The starting design is a 118-residue nanobody against a T9SS type A sorting domain-containing protein from Reichenbachiellaceae.

Target sequence: VTAEDGVTIQDWLVTVTVEAEEVLSTSEEVAWSFYPNPVHDILKVKSLKEVTVYVMDLNGHQVLSAQKGTALELDVSGLGQGVYLLIVQDDKRIVSHKIVKEN

Starting nanobody, numbered sequentially: QVQLVEYGGGSVQAGGYLRLSCVASGSTGGIIWMGWYRQAPGKERELVASIFSSGSIDYADSVKGRFTISRDNAKNTVYLQMNSLKPEDTAVYYCAALSLRGFETPYWGQGTQVTVSS

Predicted structure:
Amino acid sequence: VTAEDGVTIQDWLVTVTVEAEEVLSTSEEVAWSFYPNPVHDILKVKSLKEVTVYVMDLNGHQVLSAQKGTALELDVSGLGQGVYLLIVQDDKRIVSHKIVKEN
Amino acid sequence: QVQLVEYGGGSVQAGGYLRLSCVASGSTGGIIWMGWYRQAPGKERELVASIFSSGSIDYADSVKGRFTISRDNAKNTVYLQMNSLKPEDTAVYYCAALSLRGFETPYWGQGTQVTVSS
Repeated sequence: VTAEDGVTIQDWLVTVTVEAEEVLSTSEEVAWSFYPNPVHDILKVKSLKEVTVYVMDLNGHQVLSAQKGTALELDVSGLGQGVYLLIVQDDKRIVSHKIVKEN
Repeated sequence: QVQLVEYGGGSVQAGGYLRLSCVASGSTGGIIWMGWYRQAPGKERELVASIFSSGSIDYADSVKGRFTISRDNAKNTVYLQMNSLKPEDTAVYYCAALSLRGFETPYWGQGTQVTVSS
């Protein structure tokens, strides 16, 4: 893990906090959170900074409109059961997260 | 594995234009997002423009209306048309790509210098 400046290439340590990267943050701190996972209807995304979020299926197709903000509620109730990618982007980085949709 | 190579950097006077390209090679079939970041001397790296395989595009506010990103999925190439260049656009420009089959963070190119003189 090399992420003192907020960028990491480690598979499971995809975390950066912009405000704390040199003081409090470790490479394992996340700048945003999302819950619940698994999700049934609404996936909440909260972030210290404004992010743009996308939801993609495993074939790379976007399945929800992009949303931007610091506190988002993504309505996934119309998605079929399965694994999706939540892609979160701010001005410094982009990270994909696997999420599980359950009915 | 994905390898990214940037082309098209160089020096230009303010008001000019440049077109960058980034060619992806290797296991490219899973690429779902490509983008351009830049890093000016003494500043943090910042997003310039990005494009998903779906066609969804985002730009930094500082480049909206001047820069255009596009992607040729068949060639695994992303382009950045940079018009009305300003000295503030001087930076190393990096190509990045996310893959379904790769890590959760992007693959990165080595960067190409863009210098805009007044």

The nanobody sits across the target's strands. Its CDR3 pairs backbone to backbone with target Ser96, and its hydrophobic side chains cover target Leu85, Ile87 and Ile94. Framework residues hold the target loop at Asp91 and Lys92. All structures and binding outcomes here are computed, not measured.

## Variant 1

The changes are p.Ser56Glu and p.Leu98Ile. In CDR2, Ser56 grazes target Tyr54 and Gln62; in CDR3, Leu98 packs against target Ile87 and Ile94. Predicted affinity worsens relative to the baseline, the best design so far. No reliable pose emerges, so the cause is uncertain, though isoleucine's earlier branch may fit poorly.

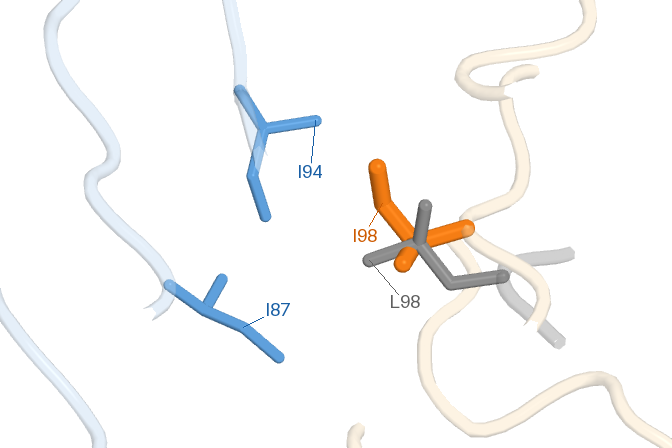
Position 98 with p.Leu98Ile near target Ile87 and Ile94, with the old side chain gray, the new orange and target residues blue. Here and below, any dashes link polar atoms that lie close in one sampled model; the discussion ignores those that don't recur across predictions.

## Variant 2

The binder receives p.Ser50Leu and p.Leu100Val. In CDR2, Ser50 hydrogen-bonds to target Gln89; in CDR3, Leu100 rests on target Leu58, Asn59 and Leu85. Predicted binding is impaired. The complex cannot be placed confidently, perhaps because leucine cannot replace serine's hydrogen bond.

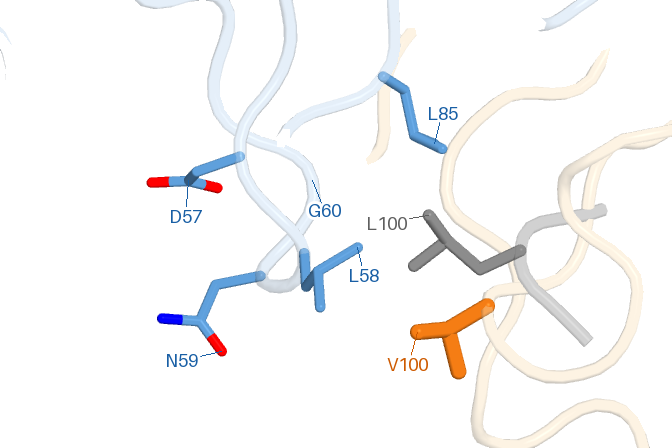
The p.Leu100Val change beside target Leu58, Asn59 and Leu85.

## Variant 3

Here p.Leu100Val accompanies p.Ile32Leu in CDR1, where Ile32 brushes target Met56, Gly60, Leu85 and Ile87. Predicted affinity stays about level, and the baseline stands. Leu32 slips off target Met56, while Val100 gives up target Asn59 but keeps both leucines. Valine seems tolerated, casting suspicion on Leu50 in variant 2.

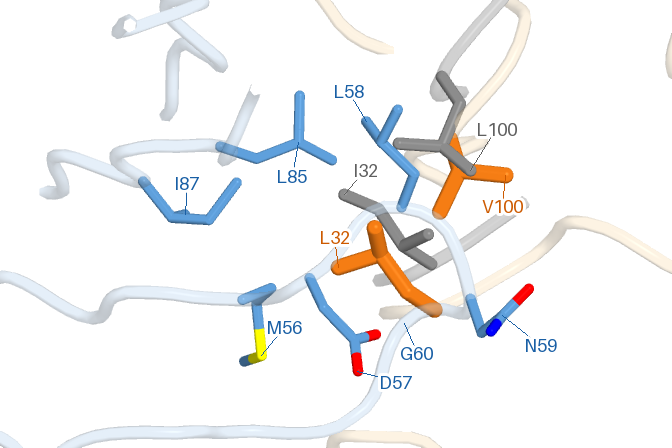
The p.Leu100Val and p.Ile32Leu changes near target Met56, Leu58 and Leu85.

## Variant 4

This sequence contains p.Ser50Glu and p.Glu104Leu. Ser50 bonds to target Gln89, and CDR3's Glu104 makes the backbone pairing with target Ser96. The variant is predicted to bind more loosely. With no dependable pose, either change could be responsible.

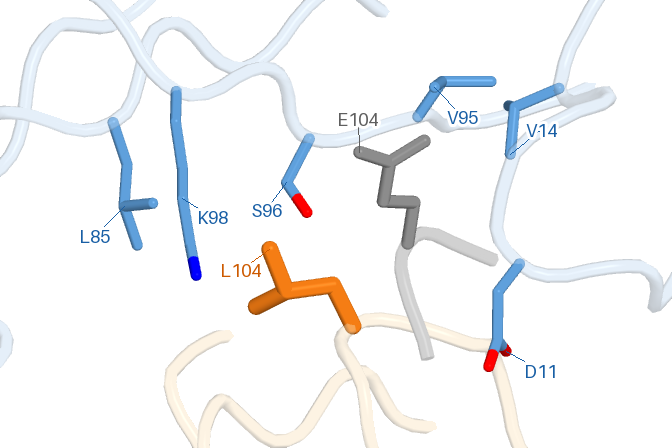
The p.Glu104Leu change, laid onto the earlier pose, near target Val95, Ser96 and Lys98.

## Variant 5

Next come p.Ser54Asn, at a CDR2 serine skimming target Gln62, and p.Leu98His, at the leucine covering target Ile87 and Ile94. Binding would probably be compromised. No convincing pose forms; polar histidine plausibly suits those isoleucines poorly.

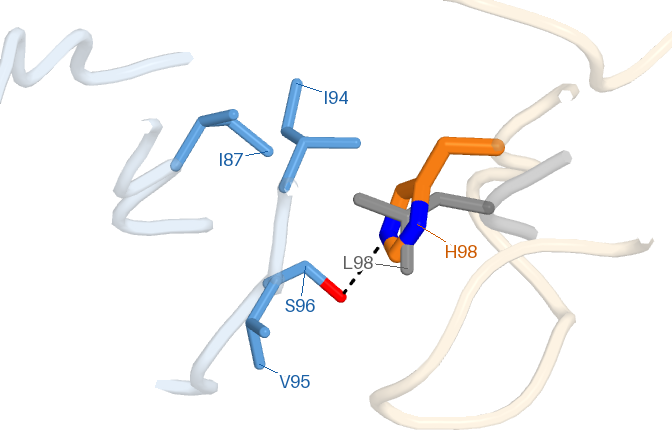
The p.Leu98His change beside target Ile87 and Ile94.

## Variant 6

This variant combines p.Leu100Val, at the contact with target Leu58, Asn59 and Leu85, with p.Glu104Gly, opposite target Ser96. Predicted affinity improves, and both changes enter the baseline.

The pose shifts. Val100 holds both leucines and Gly104 keeps the pairing. Binder Gly102 now bonds to target Ser96, Phe103 packs on target Leu85 and Ile32 on target Gly60, though Leu47 loses packing with target Asp91. Glycine may let CDR3 settle closer, but it is never tried alone.

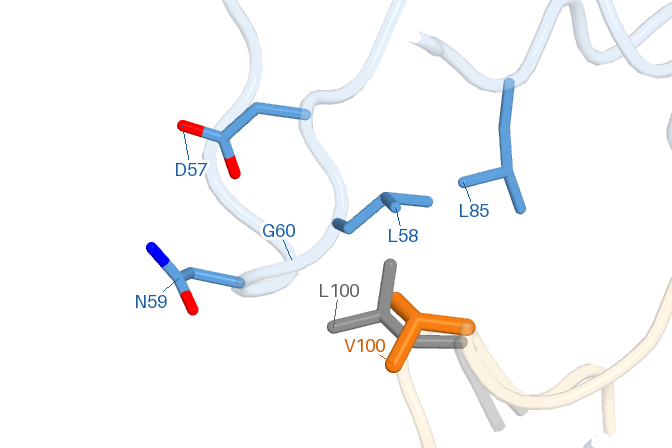
The p.Leu100Val change near target Leu58 and Leu85, with the old binder laid onto the new pose.

## Variant 7

The binder takes p.Trp33Leu and p.Ser99Trp. CDR1's Trp33 lies on target Ile94, and CDR3's Ser99 grazes target Leu85. The predicted effect is weaker binding. Leu33 still reaches Ile94, but Trp99 finds no steady partner. The pose moves and, despite new contacts elsewhere, some bonding to target Ser96 disappears, suggesting a disturbed CDR3.

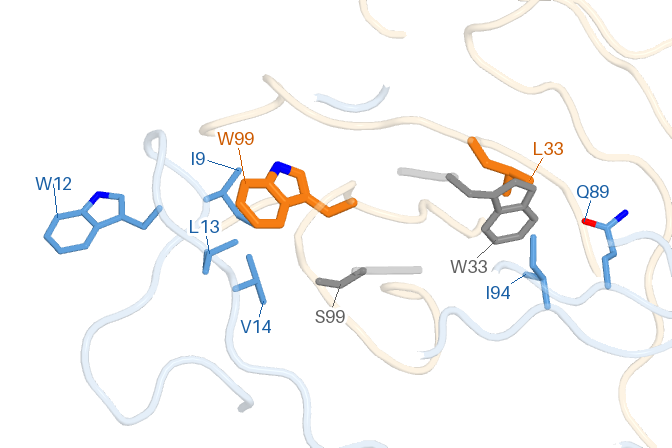
The p.Trp33Leu and p.Ser99Trp changes with target Trp12, Gln89 and Ile94.

## Variant 8

Now p.Leu98Ile, over target Ile87 and Ile94, joins p.Phe103Val, whose ring lies against target Leu85, His97 and Lys98. Predicted affinity falls sharply. There is no trustworthy pose. Valine probably cannot span the ring's patch, and Ile98 again appears in a weaker design.

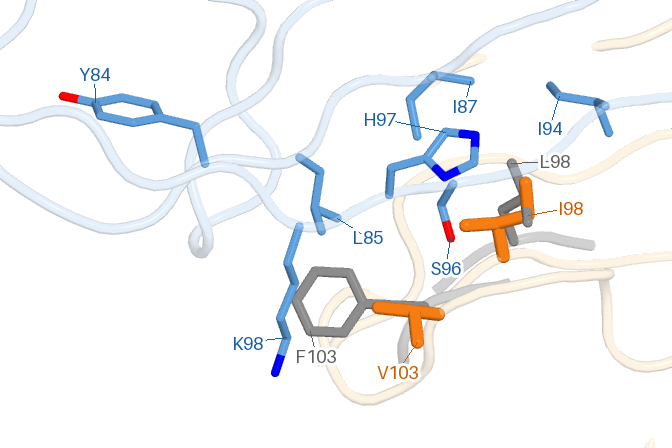
The p.Phe103Val and p.Leu98Ile changes near target Leu85, Ile87, Ile94 and His97.

## Variant 9

This sequence carries p.Ser53Gln and p.Val100Trp. CDR2's Ser53 lightly touches target Gly60, and Val100 packs against target Leu58 and Leu85. Modelled binding is looser. Gln53 has no stable contact, and Trp100 keeps only Leu58. Binder Leu98 leaves target Ile87 and Gly102 loses its bond to target Ser96, as though the bulky ring displaces CDR3.

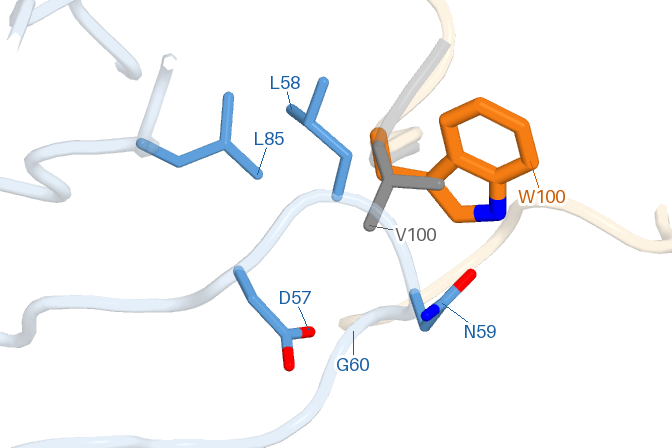
The p.Val100Trp change beside target Leu58 and Leu85.

## Variant 10

The changes are p.Ser50Tyr, where serine now only brushes target Gln89, and p.Val100Phe, against target Leu58 and Leu85. Binding is expected to suffer. The nanobody docks differently, with Tyr50 on target Leu58 and Phe100 on target Tyr54, Met56, Ile87 and Ile94. The original arrangement may lack room for these rings.

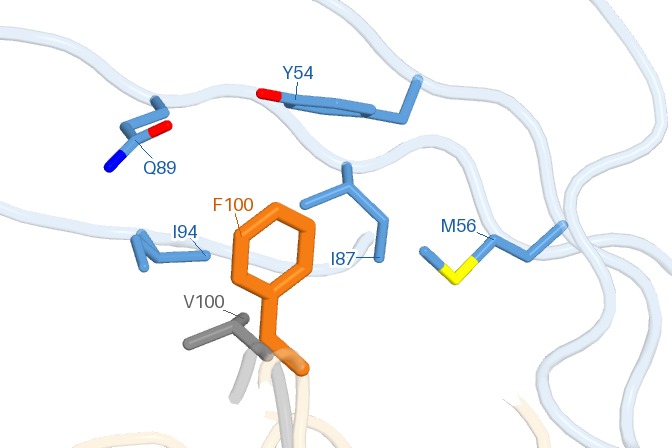
The p.Val100Phe change near target Tyr54, Met56, Ile87 and Ile94, with the old binder laid onto the new pose.

## Variant 11

Here p.Gly26Asn alters a CDR1 residue with no steady target contact, and p.Gly104Leu alters the partner of target Ser96. Predicted affinity worsens greatly. As with Leu104 in variant 4, no reliable pose appears, hinting that leucine hinders the backbone pairing.

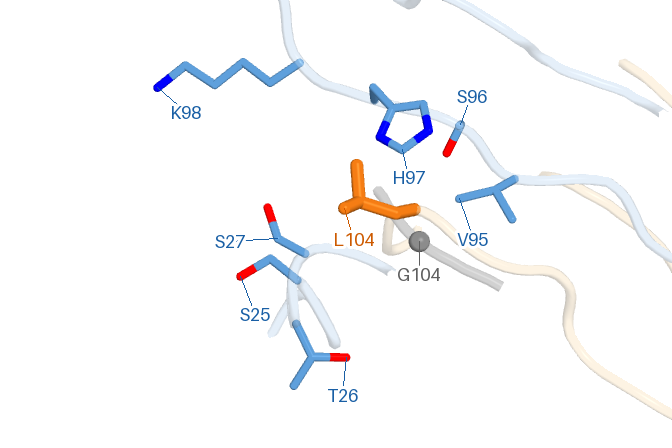
The p.Gly104Leu change, laid onto the earlier pose, near target Val95, Ser96 and His97.

## Variant 12

The same two glycines, one free of the target and one paired with its Ser96, undergo p.Gly26Arg and p.Gly104Tyr. Predicted binding is impaired. Arg26 finds no lasting contact. Tyr104 packs on target Val95 but keeps only part of the Ser96 bonding. The pose shifts, costing packing at target Lys92 and Leu85, which probably outweighs the new contacts.

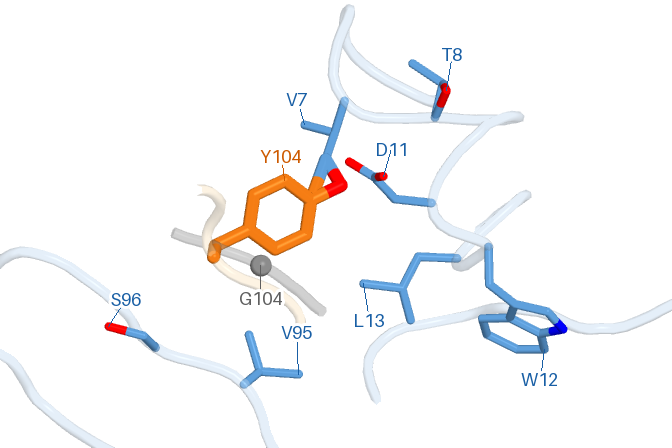
The p.Gly104Tyr change near target Val95 and Ser96, with the old binder laid onto the new pose.

## Variant 13

This variant pairs p.Trp33Tyr, over target Ile94, with p.Asp58Phe, at a CDR2 position lacking steady contact. Predicted affinity rises, and both changes are carried forward.

Tyr33 keeps Ile94 and hydrogen-bonds to target Gln89, which Phe58 just touches. Binder Ser53 and Ser54 bond to the target's Gly60 backbone and Gln62, respectively, and Leu47 regains packing on target Asp91, though Gly102 loses its bond. Better seating of CDR2 may explain the gain, but neither change can claim it alone.

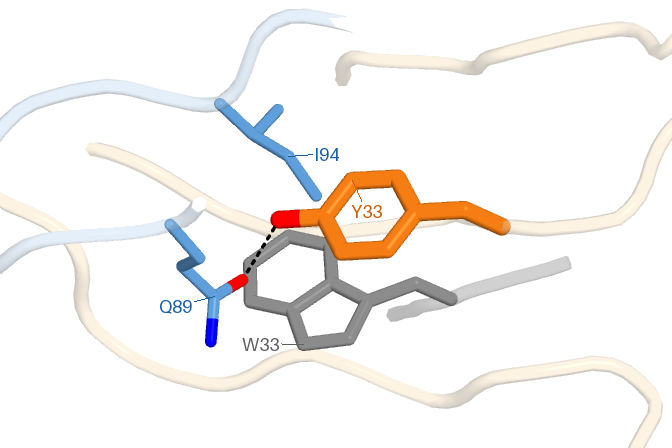
The p.Trp33Tyr change beside target Gln89 and Ile94.

## Variant 14

This sequence contains p.Thr105Tyr and p.Pro106Glu in CDR3. Thr105 skims target Ile94 and Val95, and Pro106 packs against Ile94. It is predicted to bind far more loosely. Tyr105 has no steady contact, Glu106 only grazes the strand, and the shifted framework loses packing at target Asp91 and Lys92. Proline's rigidity and nonpolar ring may both matter.

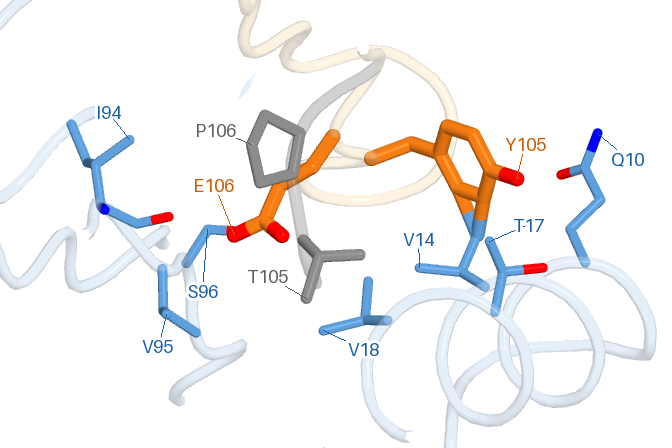
The p.Thr105Tyr and p.Pro106Glu changes near target Ile94 and Val95, with the old binder laid onto the new pose.

## Variant 15

Next are p.Ile32Val, against target Gly60, and p.Gly102Arg, at a CDR3 residue brushing target Leu85 and Ser96. Binding would probably improve, so both join the baseline. Val32 keeps Gly60, and Arg102 only grazes Ser96. Binder Phe52 gains target Ile94, while Tyr33 loses its bond to target Gln89. These small differences do not clearly explain the result.

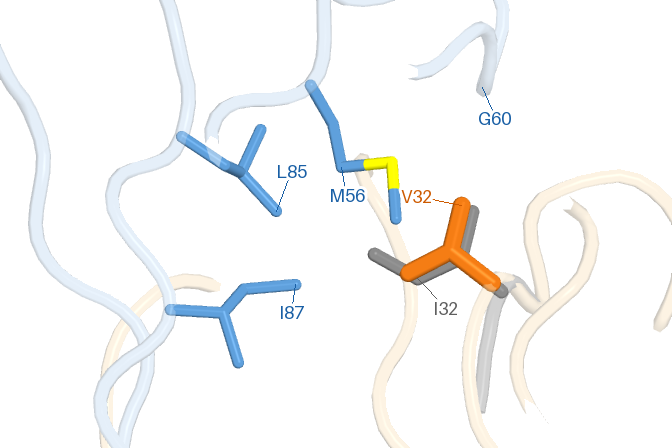
The p.Ile32Val change near target Met56, Gly60 and Ile87.

## Variant 16

The changes are p.Phe52Trp, where CDR2 covers target Tyr54, Met56, Ile87 and Ile94, and p.Gly104Asn, opposite target Ser96. Predicted affinity worsens greatly. Both new residues keep the old contacts, but binder Ser53 and Ser54 let go of target Gly60 and Gln62. The larger ring may push CDR2 outward, although Asn104 could also contribute.

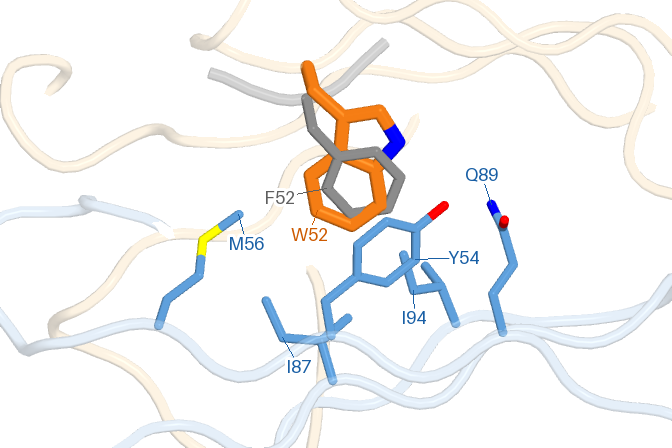
The p.Phe52Trp change among target Tyr54, Met56, Ile87 and Ile94.

## The resulting design

The best design is variant 15, carrying p.Ile32Val, p.Trp33Tyr, p.Asp58Phe, p.Leu100Val, p.Gly102Arg and p.Glu104Gly. It is predicted to bind far better than the start, with a confidently modelled interface.

Final sequence: QVQLVEYGGGSVQAGGYLRLSCVASGSTGGIVYMGWYRQAPGKERELVASIFSSGSIFYADSVKGRFTISRDNAKNTVYLQMNSLKPEDTAVYYCAALSVRRFGTPYWGQGTQVTVSS

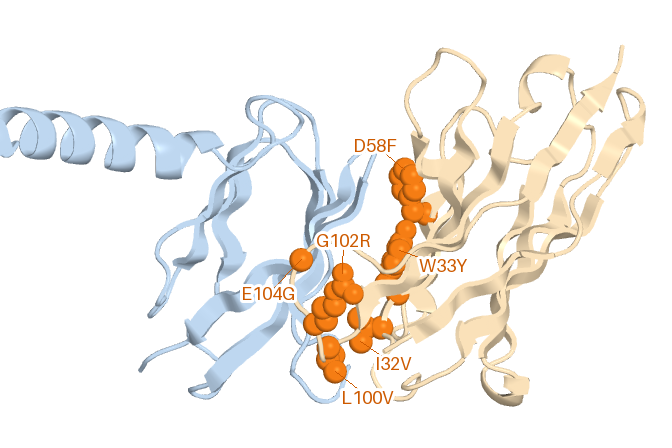
The final complex, with the target pale blue, the binder pale orange and changed side chains as orange spheres.

## What this target wants

The predictions favor closely fitted nonpolar side chains over the target's strands: binder Phe52, Leu98 and Pro106 around target Ile94, the first two also covering Ile87, and Val100 and Phe103 on target Leu85. An aromatic residue suits binder position 33, and glycine suits 104, where the backbone pairs with target Ser96.

At the edges, they favor serines at binder positions 50, 53 and 54, bonding to target Gln89, Gly60 and Gln62. Framework Tyr37, Glu44 and Leu47 hold the target's Asp91 and Lys92 loop throughout the successive baselines, with Glu44 supplying a salt bridge.

The predictions discourage larger residues at binder position 50, aromatics at 100, leucine, tyrosine or asparagine at 104, and replacing Phe52, Leu98, Phe103 or Pro106. Because every change comes paired with another, these preferences remain inferences.